# Designing a nanobody against a staphylococcal Mur ligase

A tryptophan on a strand, flanked by loops rich in acidic residues and leucines, marks this site on a Staphylococcus Mur ligase family protein. All structures and binding outcomes here are computed, not measured.

Target: MIEVTLEQIQEWIPCEIDNEYMDQGIQGVSIDSRDIKSQNLFIPFKGEHVDGHQYVAQALRDGAGASFYQKDTLLDENVEGPIIWVEDTLTALQQLAKAYLEFVNPQVIAVTGSNGKTTTKDMIESLLKPQFKVKKTQGNYNNEIGMPLTILELDIDTEISILEMGMSGFH

Starting nanobody: QVQLQESGGGLVQPGGSLRLSCAASGFTVSSSVMRWYRQAPGEEREFVAFIFKSGSSTNYADSVKGRFTISRDNGKNTLYLQMNSLKPEDTAVYFCVADVRGEPSSWGQGTQVTVSS

The predicted pose of the binder on its target:
Amino acid sequence: MIEVTLEQIQEWIPCEIDNEYMDQGIQGVSIDSRDIKSQNLFIPFKGEHVDGHQYVAQALRDGAGASFYQKDTLLDENVEGPIIWVEDTLTALQQLAKAYLEFVNPQVIAVTGSNGKTTTKDMIESLLKPQFKVKKTQGNYNNEIGMPLTILELDIDTEISILEMGMSGFH
Amino acid sequence: QVQLQESGGGLVQPGGSLRLSCAASGFTVSSSVMRWYRQAPGEEREFVAFIFKSGSSTNYADSVKGRFTISRDNGKNTLYLQMNSLKPEDTAVYFCVADVRGEPSSWGQGTQVTVSS
């Protein structure tokens, strides 16, 4: 999974971060405030009915290392911790994933189909692991969120990414 | 204690310009994220502009992009909104806002801008 400093994020995507937090690290990402792991980057979205920014303070208290925050959204008074100011949180997620993929720069093997995808991934992994640093990840066809999240699961030293492409999101 | 005082509002014709000022005391404008909001009669408060601490990064509502410019003078501890090519739709009370961590955002009392023939 992604493991970077806020200084690296500022170098990779259009954002603003308070200088006091530049050495702060993040590890992995979460889009669900109920599923925060230690040092996650929390990514709120504005939905039709709920603005995810209302959960930023809680996500930071629950152990998130930082959160994205849209510049057009007032800062909640309860927010304590590192904020990464962006124009749009979905765009920022996609930009971060693109930058991370370019930084890791793995060879990609995509596996598709209905059944046997897990077995096929396991066989490919077993053949390659003796010689290469291999990461198996599940691709998500709903690409505007799911694919960025899948890319951010890569380890920094991954040489070969085995991506499972699910067919459930196509129609 | 944080205080924000807006000035520079008034009556202006369509196509005209105004420069709003926001004098700050009790904090340094360069140490906070600063914003302009506006509220038309019967409407909710609406985001207008954002400026990051030292003024290097700004953001605008789509409705004002290319017409409005947020800026500040750190020596005078003052935030500005330059409003050009004003339209009747820009008629509102304009508020200066400081984002303060651990406290509710600080708001000025507002200054009225009226764009009418």
């Amino acid at each position: 999974m992604i493991e970077v400093t806020l200084e690296q994020i500022q170098e990779w995507i259009p954002c603003e971060i308070d200088n006091e937090y530049m050495d702060q690290g993040i590890q992995g990402v979460s889009i669900d405030s109920r599923d925060i792991k230690s040092q996650n980057l929390f990514i709120p979205f504005k939905g039709e009915h709920v603005d995810g920014h209302q959960y930023v303070a809680q996500a930071l208290r629950d152990g998130a290392g930082a959160s994205f925050y849209q510049k057009d959204t007032l800062l909640d008074e309860n927010v304590e911790g590192p904020i990464i100011w962006v124009e749009d949180t979905l765009t920022a997620l996609q930009q971060l994933a693109k930058a991370y993929l370019e930084f890791v720069n793995p060879q990609v093997i995509a596996v598709t189909g209905s059944n046997g995808k897990t077995t096929t991934k396991d066989m490919i992994e077993s053949l390659l692991k003796p010689q290469f640093k291999v990461k198996k990840t599940q691709g998500n066809y709903n690409n505007e969120i799911g694919m960025p999240l899948t890319i951010l699961e890569l380890d920094i030293d991954t040489e070969i990414s085995i991506l499972e492409m699910g067919m459930s999101g196509f129609h | 204690q944080v205080q924000l005082q807006e000035s520079g509002g008034g009556l202006v014709q369509p196509g005209g310009s105004l420069r709003l000022s926001c004098a700050a005391s009790g904090f340094t404008v360069s140490s906070s994220v600063m914003r302009w909001y506006r509220q038309a009669p019967g409407e909710e408060r609406e985001f207008v502009a954002f400026i990051f601490k030292s003024g290097s990064s700004t953001n605008y509502a789509d409705s004002v992009k290319g017409r409005f410019t947020i800026s500040r003078d750190n020596g005078k501890n003052t935030l500005y909104l330059q409003m050009n090519s004003l339209k009747p739709e820009d008629t509102a009370v304009y508020f200066c806002v400081a984002d303060v961590r651990g406290e509710p955002s600080s708001w000025g009392q507002g200054t009225q801008v009226t764009v009418s023939s």

Numbering is sequential along each chain. The nanobody's V33, F50 and F52 gather around the target's W85, while its R35, Y37 and W107 meet the target's K71–L75 loop. Each trial mutates the template, the best design so far.

## Trial 1: F50→R and D99→W

I'd call F50→R with D99→W a heavy loser in predicted binding. In the template, F50 in CDR2 rests against the target's K71 and W85, and D99 in CDR3 against its L75. The variant cannot be placed reliably. Positive charge beside a lysine and added bulk are both plausible causes.

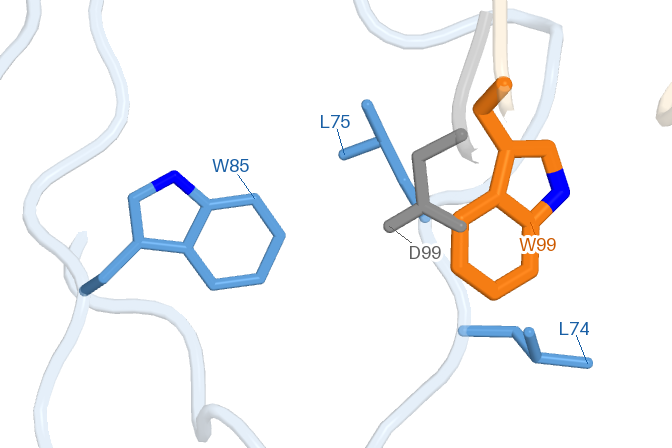
D99→W laid onto the template's pose near L74, L75 and W85, with the old side chain gray, the new orange and target residues blue. Only one of the repeated predictions is pictured each time, with dashes for its possible hydrogen bonds; only those that persist from model to model count as bonds in the text.

## Trial 2: F50→L and R101→Q

With F50→L and R101→Q, the modelled hold loosens sharply. R101 in CDR3 forms a salt bridge with the target's D18, touches its L75 and hydrogen-bonds to its G81 backbone. The new contacts are uncertain, but glutamine lacks the charge, and leucine lacks F50's aromatic face.

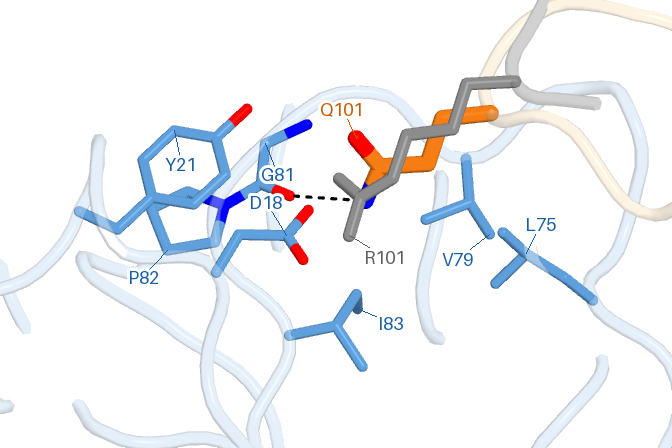
R101→Q near the target's D18, L75 and G81.

## Trial 3: F50→E and S57→H

There is reason to expect much weaker binding from F50→E with S57→H. S57 in CDR2 hydrogen-bonds to the target's E16 and K71. No dependable arrangement emerges for the variant: histidine may crowd this spot, and glutamate may be a poor neighbour for the target's W85.

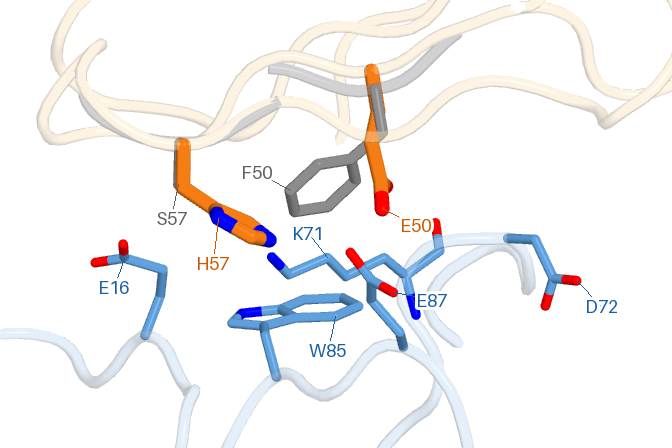
S57→H and F50→E on the template's pose, near the target's E16, K71 and W85.

## Trial 4: S57→G and S105→R

S57→G with S105→R yields a binder predicted to grip far less firmly. Glycine removes S57's hydroxyl, while arginine replaces a CDR3 serine that only grazes the target's L74 and L75. With the variant's position unresolved, the contacts cannot say which matters.

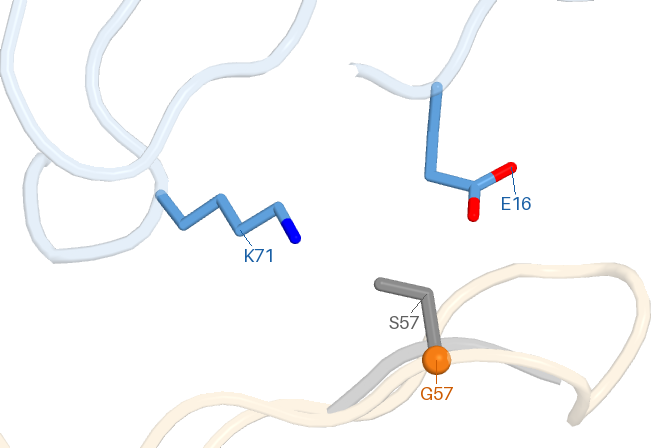
S57→G on the template's pose, beside the target's E16 and K71.

## Trial 5: D99→S and E103→G

I'd call D99→S with E103→G a predicted loser. In CDR3, D99 leans on the target's L75, and E103 brushes its E77. The new interface is uncertain; serine may fill less space, or glycine may make CDR3 too flexible.

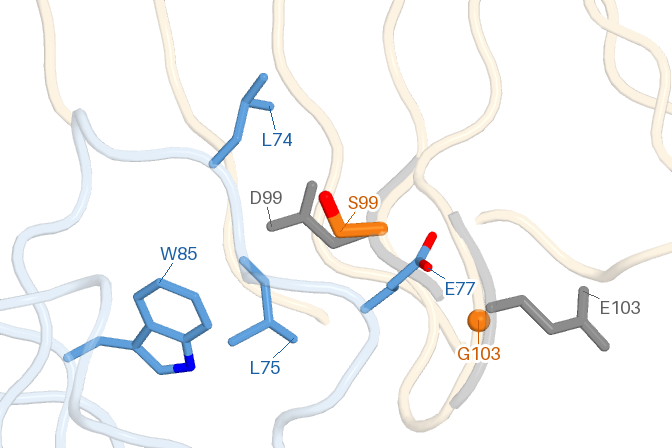
D99→S and E103→G near the target's L75 and E77.

## Trial 6: T58→A and D99→S

Given T58→A and D99→S, the hold is expected to loosen greatly. T58 in CDR2 hardly reaches the target's K71, and the variant finds no convincing fit. Two losses sharing D99→S cast suspicion on disturbing the contact with the target's L75, though neither isolates it.

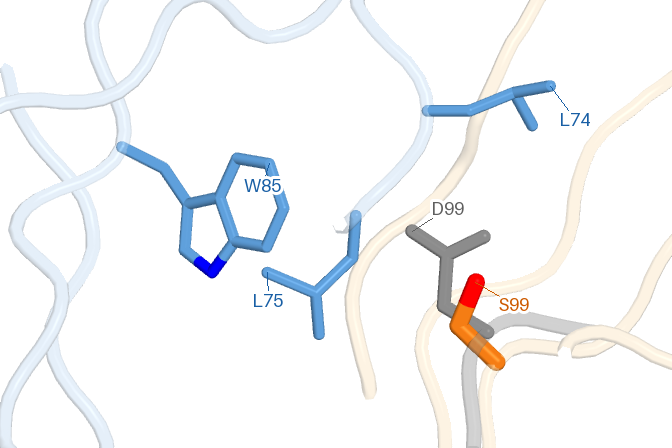
D99→S on the template's pose, near the target's L74, L75 and W85.

## Trial 7: F52→P, S57→G and S105→E

There is reason to expect stronger binding from F52→P, S57→G and S105→E, and all three enter the template. In CDR2, F52 covers the target's E16, I17 and W85, whereas proline keeps only E16. The binder's G57 uses its backbone to hydrogen-bond to the target's E16 and K71, and its S54 gains a bond to that same glutamate. In CDR3, E105 skims the target's L74, and G102 loses a backbone bond to the target's E77.

Proline and glycine may reshape CDR2 to suit this polar patch. S57→G also appears in the losing trial 4, so the accompanying mutations evidently matter.

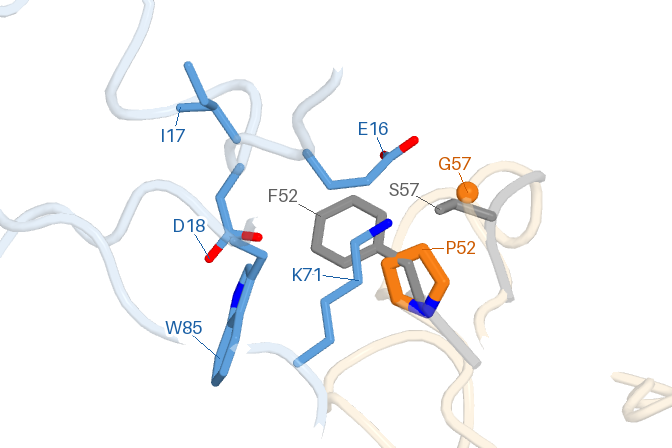
F52→P and S57→G near the target's E16, K71 and W85.

## Trial 8: R35→W and G102→D

R35→W with G102→D gives a much weaker computed grip. R35 in CDR1 hydrogen-bonds to the backbone of the target's K71 and T73 and lies against its L74; G102 just reaches the target's E77. The variant has no trustworthy placement. Tryptophan probably cannot replace arginine's several hydrogen-bond donors, and aspartate may repel the nearby glutamate.

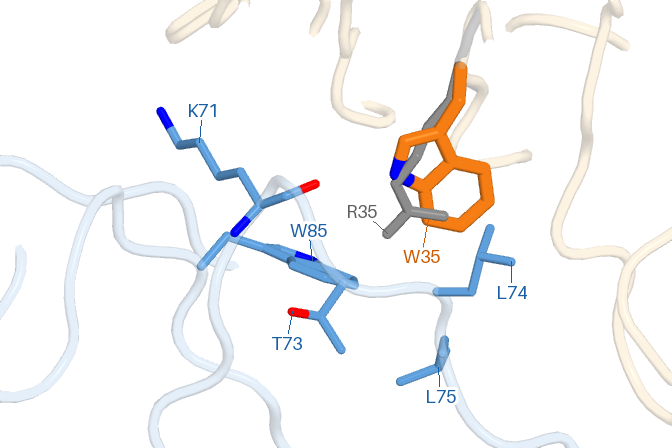
R35→W on the template's pose, near the target's K71, T73 and L74.

## Trial 9: D99→N and P104→F

I'd call D99→N with P104→F a loser by a wide predicted margin. The original CDR3 residues sit against the target's L75 and E77, respectively, and the new contacts are unresolved. Losing either aspartate's charge or proline's rigidity could unsettle CDR3.

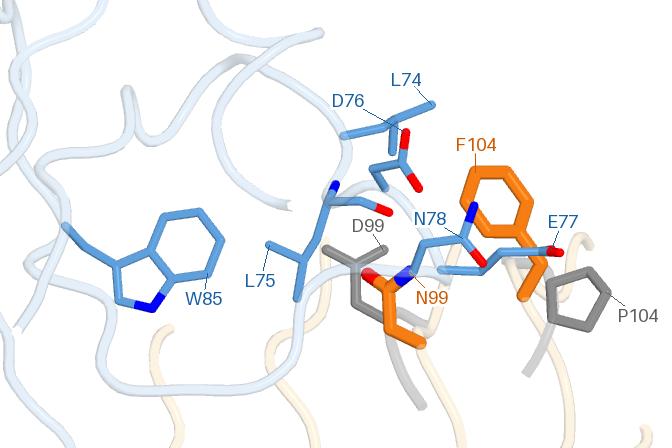
P104→F and D99→N on the template's pose, near the target's L75 and E77.

## Trial 10: R35→F, S56→Y and T58→Q

With R35→F, S56→Y and T58→Q, the predicted hold slackens severely. In CDR2, S56 and T58 only graze the target's E16 and K71, respectively. No reliable complex emerges. Phenylalanine cannot make R35's hydrogen bonds to the target backbone, a likely cost, although the larger CDR2 residues may contribute.

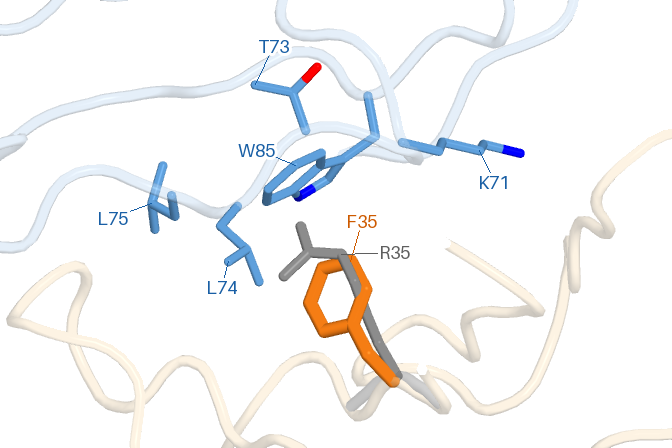
R35→F on the template's pose, near the target's K71, T73 and L74.

## Trial 11: S31→N and R101→N

Stronger binding is expected from S31→N with R101→N, and both join the template. Position 31 in CDR1 makes no lasting target contact before or after. N101 gives up arginine's contacts, including the salt bridge to the target's D18, and lightly touches the target's Y21, V79 and E80. These contacts do not explain the gain, but that bridge appears dispensable here.

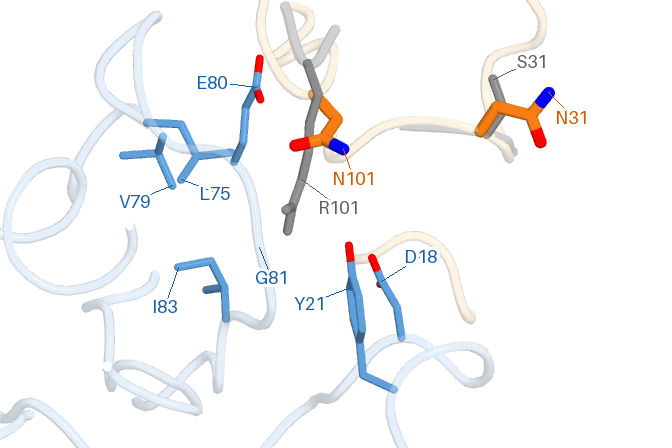
R101→N and S31→N, with the target's D18, Y21, V79 and E80.

## Trial 12: K53→V and G102→L

K53→V with G102→L yields a binder modelled to grip far less firmly. K53 in CDR2 supplies the remaining salt bridge to the target's D18, which valine cannot form. G102 skirts the target's E77, V79 and E80, where leucine may not fit. The variant's placement is uncertain, and either mutation could be responsible.

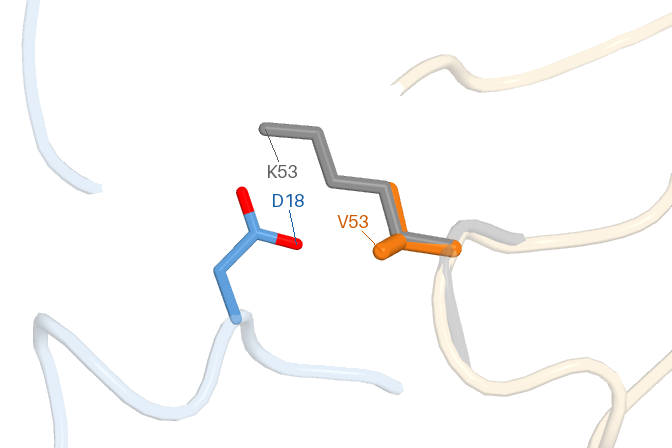
K53→V on the template's pose, beside the target's D18.

## Trial 13: V29→I and N59→S

I'd call V29→I with N59→S a predicted winner, and the template takes both. Neither residue at CDR1 position 29 steadily touches the target. In CDR2, S59 keeps asparagine's packing against the target's K71 and adds a hydrogen bond to its E87. A short hydroxyl meeting a carboxylate plausibly explains the gain, though isoleucine could help indirectly.

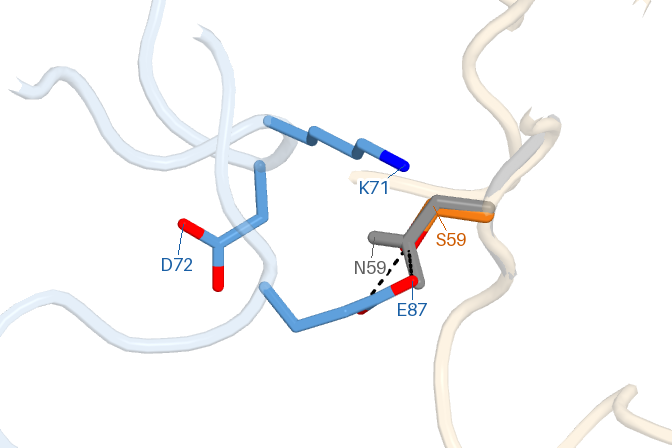
N59→S near the target's K71, D72 and E87.

## Trial 14: G57→L and S59→G

Once G57→L and S59→G are present, the computed hold loosens greatly. L57 trades glycine's backbone bond to the target's K71 for packing against its C15. G59 loses the bond to the target's E87 and scarcely meets its K71. The binder's S56 gains a hydrogen bond to the target's E16, apparently too little compensation.

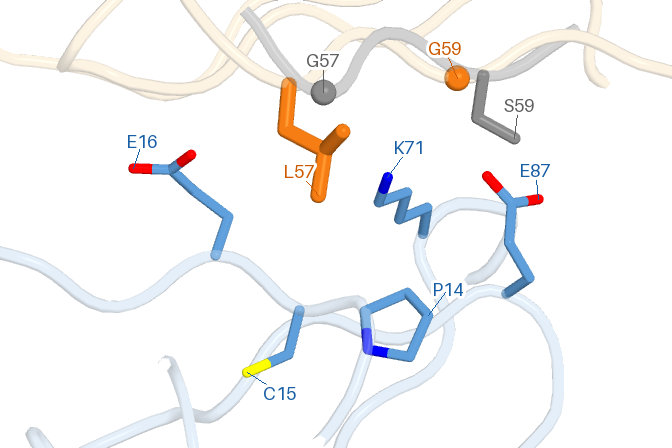
G57→L and S59→G near the target's C15, K71 and E87.

## Trial 15: F50→I and P104→I

There is reason to expect far weaker binding from F50→I with P104→I. The pair removes the aromatic ring against the target's K71 and W85 and the proline against its E77, leaving no clear binding mode. Hydrophobicity alone may not replace those shapes. Every F50 replacement fares badly, but none is tested alone.

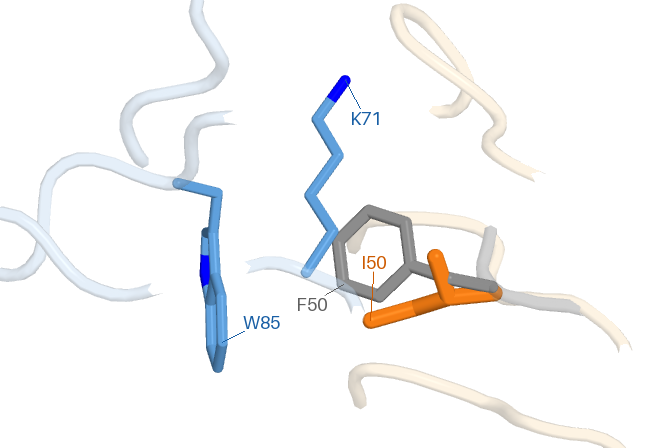
F50→I on the template's pose, beside the target's K71 and W85.

## Trial 16: D99→E and V100→Y

D99→E with V100→Y yields a binder predicted to grip about as firmly, so the template stays. Like D99 in this template, E99 lies against the target's L75 and hydrogen-bonds to its backbone; it also reaches the target's L74. Y100 loses valine's faint contact with the target's L75, and the binder's N101 stops packing there. Of the D99 replacements, only this acidic one avoids a loss, hinting that charge matters.

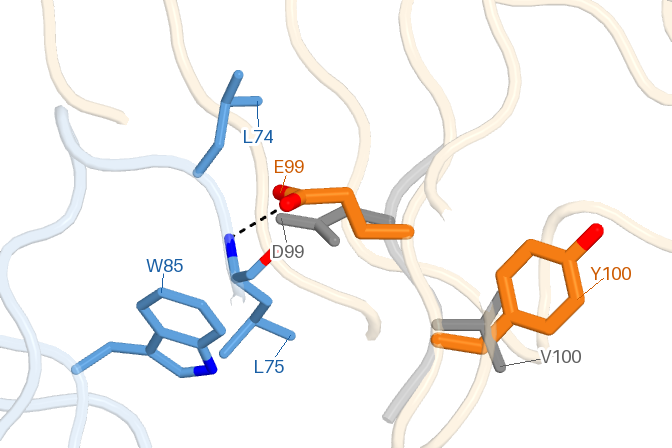
D99→E and V100→Y near the target's L74, L75 and W85.

## The resulting design

The best design comes from trial 13 and is predicted to bind far better than the start. It carries V29→I, S31→N, F52→P, S57→G, N59→S, R101→N and S105→E.

Final nanobody: QVQLQESGGGLVQPGGSLRLSCAASGFTISNSVMRWYRQAPGEEREFVAFIPKSGSGTSYADSVKGRFTISRDNGKNTLYLQMNSLKPEDTAVYFCVADVNGEPESWGQGTQVTVSS

In its model, N101 rests against the target's L75 and hydrogen-bonds to its G81 backbone, while G102 pairs backbone to backbone with the target's V79.

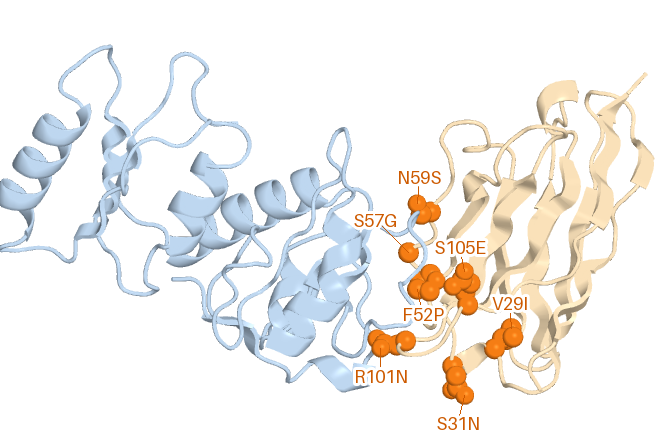
The final complex, with the target pale blue, the binder pale orange and mutated side chains as orange spheres.

## What this target wants

Because the mutations come in groups, preferences at single positions are inferences. The predictions favor a binder that covers the target's W85 with V33 and an aromatic F50, and bonds to the backbone of its K71–T73 stretch through R35 and Y37. The untested framework residues F47 and W107 add packing.

In CDR2, they favor compact P52, S54, G57 and S59 against the target's E16, K71 and E87, with a positive K53 facing its D18. In CDR3, they favor an acidic residue at 99, with N101, G102 and P104 along the target's L75–G81 loop.

They disfavor combinations that put aromatics at binder position 35, remove the ring at 50 or 104, neutralize 53 or 99, or add bulk at 57 or 102.